A nanobody against an AlpA family regulator

A helical surface rich in alanine gives a binder little to hold, since methyl groups offer neither charges nor hydrogen bonds. That was the problem posed by this site on an AlpA family transcriptional regulator from Nitrosomonas, where alanines lay among larger hydrophobic residues and a few polar ones.

Target sequence: MKFTQVLLRLNDVLSLRGLRKSQHYEDIQNGLFTHPVKIGSRASAWPEHEVAAINAARIAGMTDDEIRELVMKLEAARKVATLDDCHDCHCLRQFLPTSQMKPVQVVKEV

Starting nanobody: QVQLVESGGGLVQPGRSLRLSCAASGYDVERYFLAWYRQAPGKQRELVASIFIYDITLYADSVKGRFTISRDNGKNTVYLQMNSLKPEDTAVYYCNVIEDNYWGQGTQVTVSS

Predicted complex (target, then binder):
Amino acid sequence: MKFTQVLLRLNDVLSLRGLRKSQHYEDIQNGLFTHPVKIGSRASAWPEHEVAAINAARIAGMTDDEIRELVMKLEAARKVATLDDCHDCHCLRQFLPTSQMKPVQVVKEV
Amino acid sequence: QVQLVESGGGLVQPGRSLRLSCAASGYDVERYFLAWYRQAPGKQRELVASIFIYDITLYADSVKGRFTISRDNGKNTVYLQMNSLKPEDTAVYYCNVIEDNYWGQGTQVTVSS
């Protein structure tokens, strides 16, 4: 059990991405961001580690095609993680710890 | 601070293999997004391979099918297995946490006859 996931609501995702709502959903439609997960009948959220990974990919200068590949793999990993956890653990234990998913702090140049 | 040290470079003939190592201290490699970059003389540094959570990996088109990034959490080390090396792979190879702007000295890989 390596990670605990934090689920982020739309306003937090927009803040972390630095984007407006319309661009965020356009990116989802274009395969450049993951689809939300349902957390209630009318409530949606995104795993924090997916937001972090896609932000890191942008900072690293990955192309849109590389980001689309990352997005596909992130969504595929949702299914594998859920299946493994339901065999031996309570499903809520799938959430990754927030401190474990944050990127290493950037060390300022001396 | 995270310290990352690259090793395993050398001079090899085309078609041979090398395995580069990236030893980390200060942080667990399984908790971060890491990548291998390379820089050939007179060229910009380019991303070669990256590893994310769940061991999700991505590769530059020029190395797909030949290079494999992996990690060993027990040794706190990330690897780049480079197979079927070509002269075009000649570069200094750098390991880094994605988003980090601090670069070590890297490890030289030279592929020539």

Residues are numbered sequentially along each chain, without an antibody numbering scheme. All structures and binding effects here were predicted, and experiments might show something different. Each mutant was compared with the parent sequence, meaning the best design up to that point.

1. I53T+E99G changed two binder loops. I53 in CDR2 had touched target F3, H49 and L74, and E99 in CDR3 had rested on target A56 and I59. The mutant ranked better and became the parent sequence. T53 stayed against target H49 and added a hydrogen bond to it, while G99 only grazed target I59. The new bond may have helped, as may removing a charge from a nonpolar patch, but the effects were not separated.

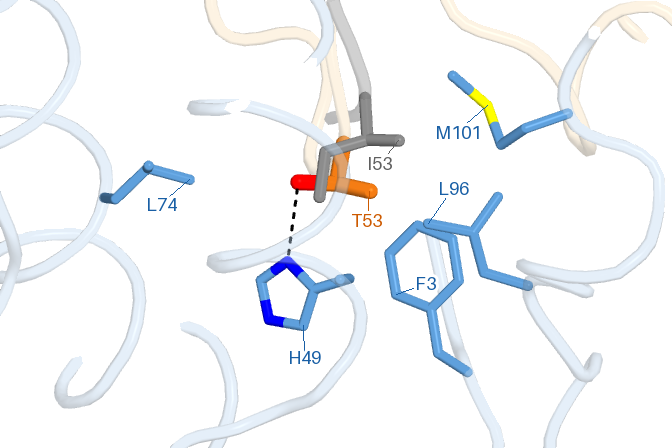
I53T beside target F3, H49 and L74, with the old side chain gray, the new one orange and target residues blue. Each close-up shows one of several predicted models, with close polar atoms joined by dashes; the text counts only contacts that most of the models share.

2. V97K replaced a CDR3 valine that had no stable contact with the target. The ranking hardly moved, and the valine was kept. Lysine found no lasting partner either, which probably explains the indifference.

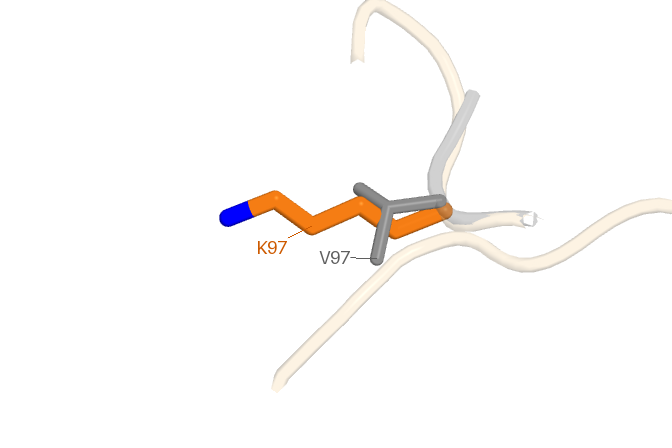
V97K, with the old binder laid onto the new pose and no target residue near enough to draw.

3. L58I exchanged isomers in CDR2, where leucine had lain against target M62, E69 and L70. It ranked better and was carried forward. I58 kept those partners and added target E66, while binder L47 and I98 both gained contact with target A60. Branching closer to the backbone may have let the nanobody settle more snugly.

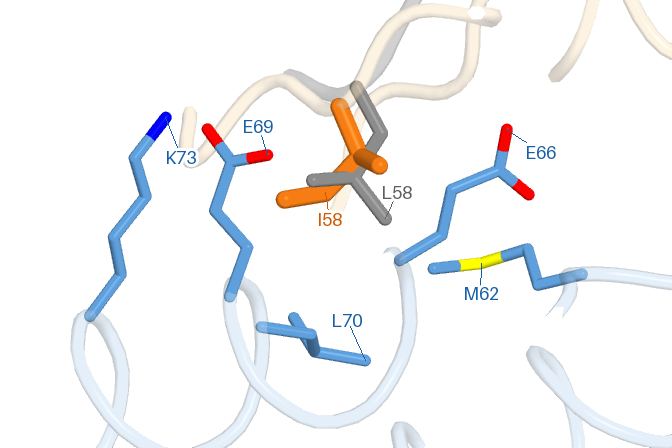
L58I among target M62, E66, E69, L70 and K73.

4. S50F put a ring in place of a CDR2 serine that had just brushed target M62. This mutant ranked far worse. F50 reached target A60 and M62, but the nanobody shifted, suggesting that the original arrangement had no room for it.

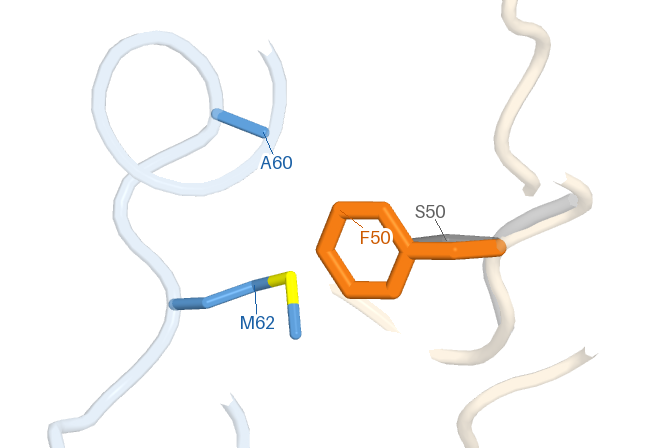
S50F near target A60 and M62, with the old binder laid onto the new pose.

5. F52N altered the CDR2 phenylalanine seated against target A53, A57, M62 and L70. The result ranked far worse, and no reliable binding arrangement was predicted. A small polar amide was presumably a poor match for four nonpolar neighbors.

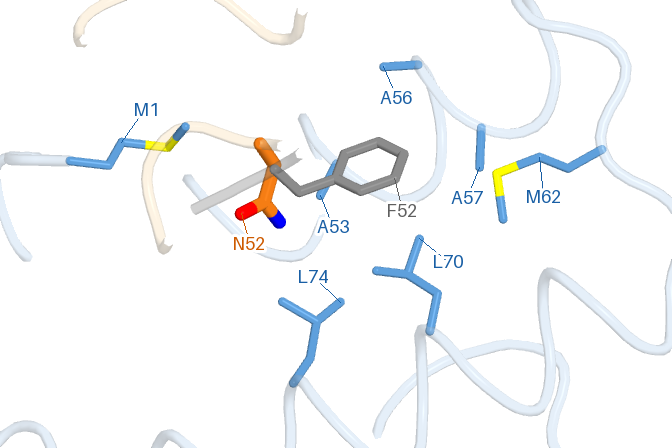
F52N laid onto the earlier pose, near target A53, A57, M62 and L70.

6. F33W+F52I changed that same phenylalanine along with F33 in CDR1, which had covered target M1, F3, A52, A53 and A56. The pair ranked worse. In a shifted complex, W33 kept the alanines, reached target C91 and F95, and hydrogen bonded to target D88. I52 touched only target L70, and binder T53 lost its bond to target H49. The new contacts apparently could not make up for the disturbed ones, though neither substitution was tested alone.

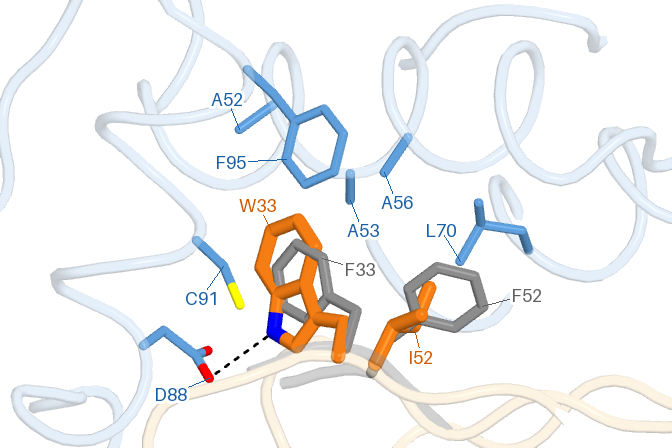
F33W+F52I near target A52, A53, A56, L70 and D88, with the old binder laid onto the new pose.

7. Y54W+I98F enlarged two side chains. Y54 in CDR2 had hydrogen bonded to target Q5 and leaned on target H49, A77 and A81, while I98 in CDR3 had met target A56 and A60. The mutant ranked worse. The nanobody moved, and W54 lost target Q5 and A77, although F98 added target F95. Losing the tyrosine's hydrogen bond was one plausible cost, and extra bulk at either position was another.

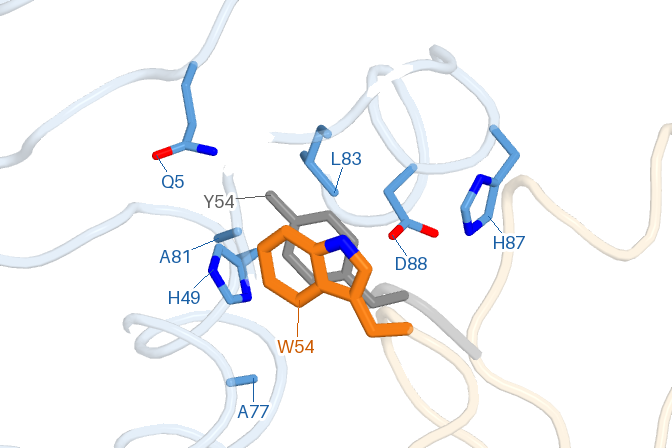
Y54W beside target Q5, H49, A77 and A81.

8. F52S put serine in place of the CDR2 ring that covered target A53, A57, M62 and L70. It ranked far worse. As with asparagine, the nanobody could not be placed with confidence, strengthening the inference that this patch needed a large hydrophobic partner.

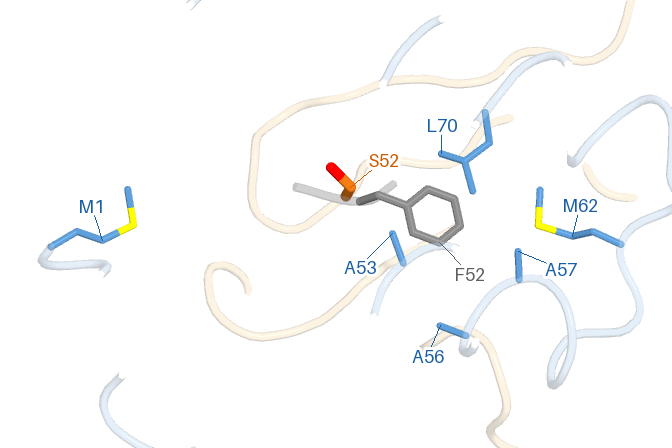
F52S facing target A53, A57, M62 and L70.

9. I56E+I98F replaced two isoleucines, one in CDR2 against target K73 and L74, the other in CDR3 against target A56 and A60. Together they ranked far worse, with no dependable model of the complex. Glutamate might have paired with the lysine, but burying its charge beside leucine could have cost more. I98F had allowed a defined complex in mutant 7, which cast suspicion on I56E without isolating it.

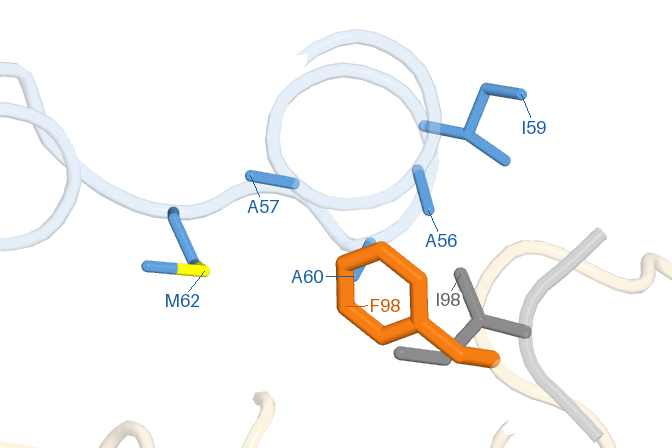
I98F laid onto the earlier pose, near target A56, I59 and A60.

10. I56Y changed only the isoleucine lying on target K73 and L74. This too ranked far worse. Y56 retained both partners and added target A77, but the binder was displaced and its T53 lost a contact the parent sequence made with target F3. Taken with the glutamate mutant, this suggested a preference for a compact, nonpolar side chain.

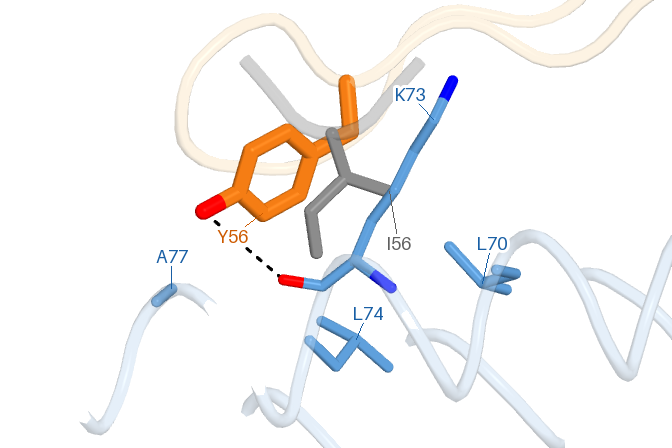
I56Y alongside target L70, K73, L74 and A77.

11. Y54N shortened the CDR2 residue that had bonded to target Q5 and touched target H49, A77 and A81. The mutant ranked worse. N54 contacted only target F3, and framework L47 on the binder parted from target A60. Asparagine can form hydrogen bonds, but probably lacked tyrosine's reach and flat packing face.

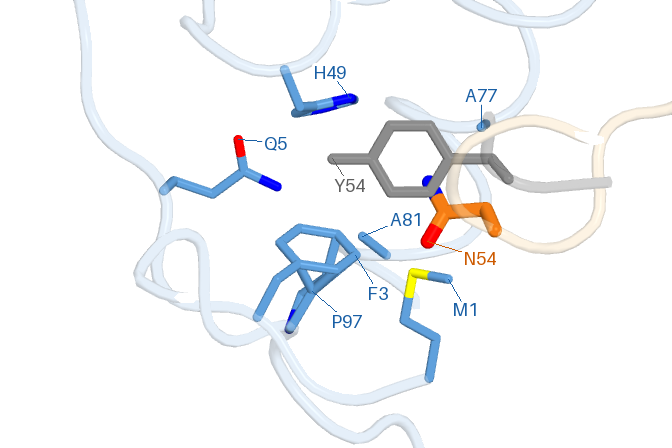
Y54N with target F3, Q5, H49, A77 and A81.

12. E30Y replaced a CDR1 glutamate that had only skimmed target M1. It ranked about level with the parent sequence and was not adopted. Y30 met target H90 as the nanobody shifted, while binder T53 and Y54 lost target F3 and A77, respectively. The gain and losses may have canceled.

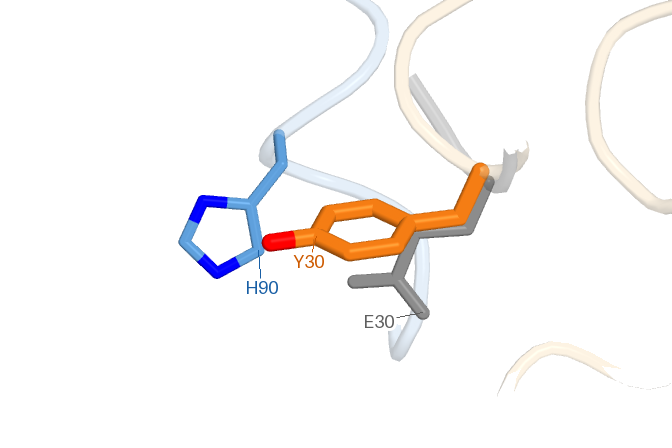
E30Y next to target H90, with the old binder laid onto the new pose.

13. Y59T removed a CDR2 ring in glancing contact with target E66. The ranking was essentially unchanged, so the tyrosine stayed. T59 was just as peripheral, which likely explains the tolerance. Binder D61 came close to the similarly charged target E66 without an evident net penalty.

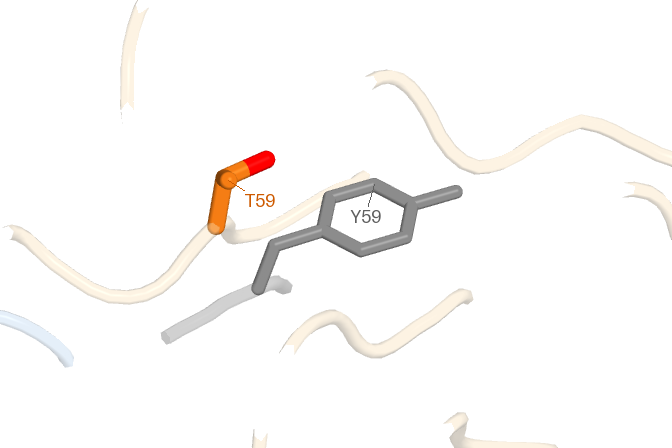
Y59T, with no target residue close enough to show.

14. F33V+T53W moved bulk from CDR1 to CDR2. F33 had spanned target M1, F3, A52, A53 and A56, and T53 had touched target F3 and bonded to target H49. The mutant ranked about the same and was set aside. In a rearranged complex, V33 kept only target A56, W53 took over target A52 and A53, and binder Y37 hydrogen bonded to the backbone of target A60. One aromatic ring may have stood in for the other.

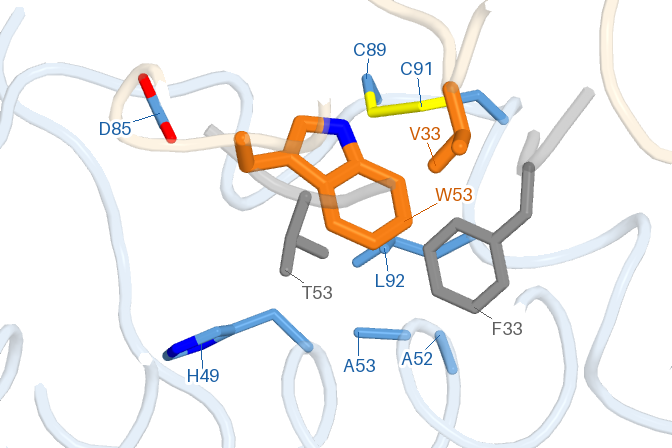
F33V+T53W near target H49, A52 and A53.

15. E30I+I98E removed a CDR1 charge from the fringe of target M1 and placed one on the CDR3 position touching target A56 and A60. The combination ranked worse. I30 had no stable partner, and E98 lay against target A56 and I59. As the binder shifted, its F33 traded target A52 and A53 for A60, and its T53 no longer packed against target H49. A carboxylate on a nonpolar surface seemed the likelier cause, though it was not tested alone.

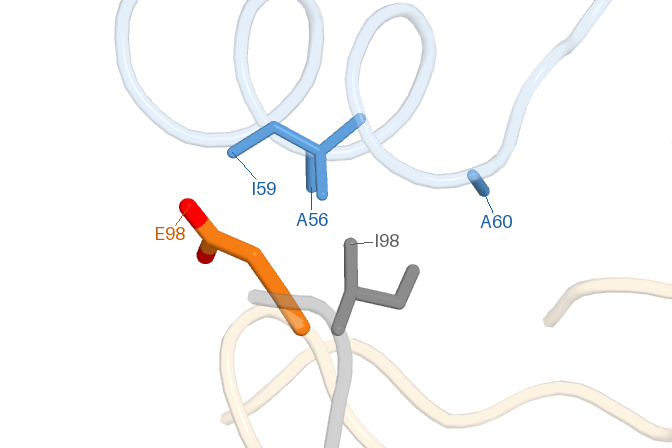
I98E against target A56, I59 and A60.

16. Y54E+I58V altered two CDR2 contacts: tyrosine with target Q5, H49, A77 and A81, and isoleucine with target M62, E66, E69 and L70. It ranked far worse. E54 lost the hydrogen bond and scarcely reached the two alanines, V58 lost target E69, and binder L47 left target A60. Reduced packing at both positions may have contributed.

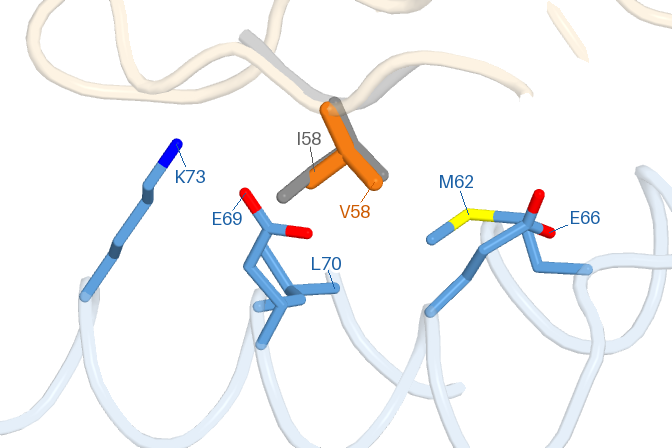
I58V among target M62, E66, E69, L70 and K73.

The best design was mutant 3, carrying I53T+L58I+E99G. It ranked far better than the starting nanobody in predicted binding, and its interface was modeled with confidence.

Final sequence: QVQLVESGGGLVQPGRSLRLSCAASGYDVERYFLAWYRQAPGKQRELVASIFTYDITIYADSVKGRFTISRDNGKNTVYLQMNSLKPEDTAVYYCNVIGDNYWGQGTQVTVSS

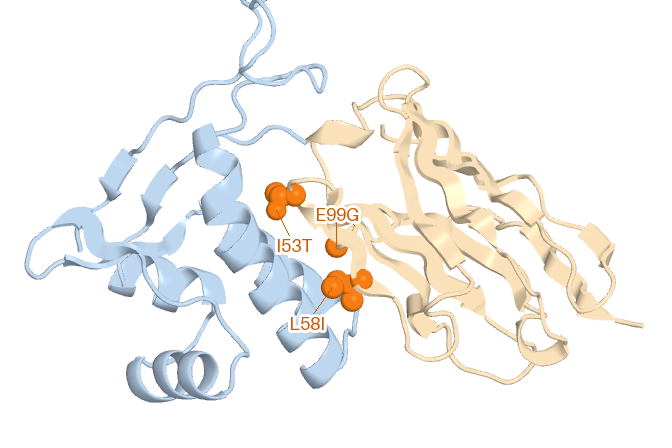
The final complex, with the target pale blue, the binder pale orange and side chains that differ from the start as orange spheres.

The predictions favored a closely fitted, mostly hydrophobic interface led by CDR2. On the binder, that meant phenylalanine at 52 over target A53, A57, M62 and L70, and isoleucines at 56 and 58 along the helix bearing target L70 and L74. Target A52 and A53 appeared to want an aromatic cover, supplied by binder F33, while binder L47 and I98 gave target A60 nonpolar partners. Polar links completed the fit: binder T53 to target H49, binder Y54 to target Q5, the binder T57 backbone to target K73, and a salt bridge from binder K64 to target E69, the last two never probed by substitution at those positions. The predictions disfavored small polar residues at binder position 52, large rings at 50 or 56, and replacing Y54. Less certainly, because the evidence came from paired substitutions, they also argued against negative charge at 56 or 98.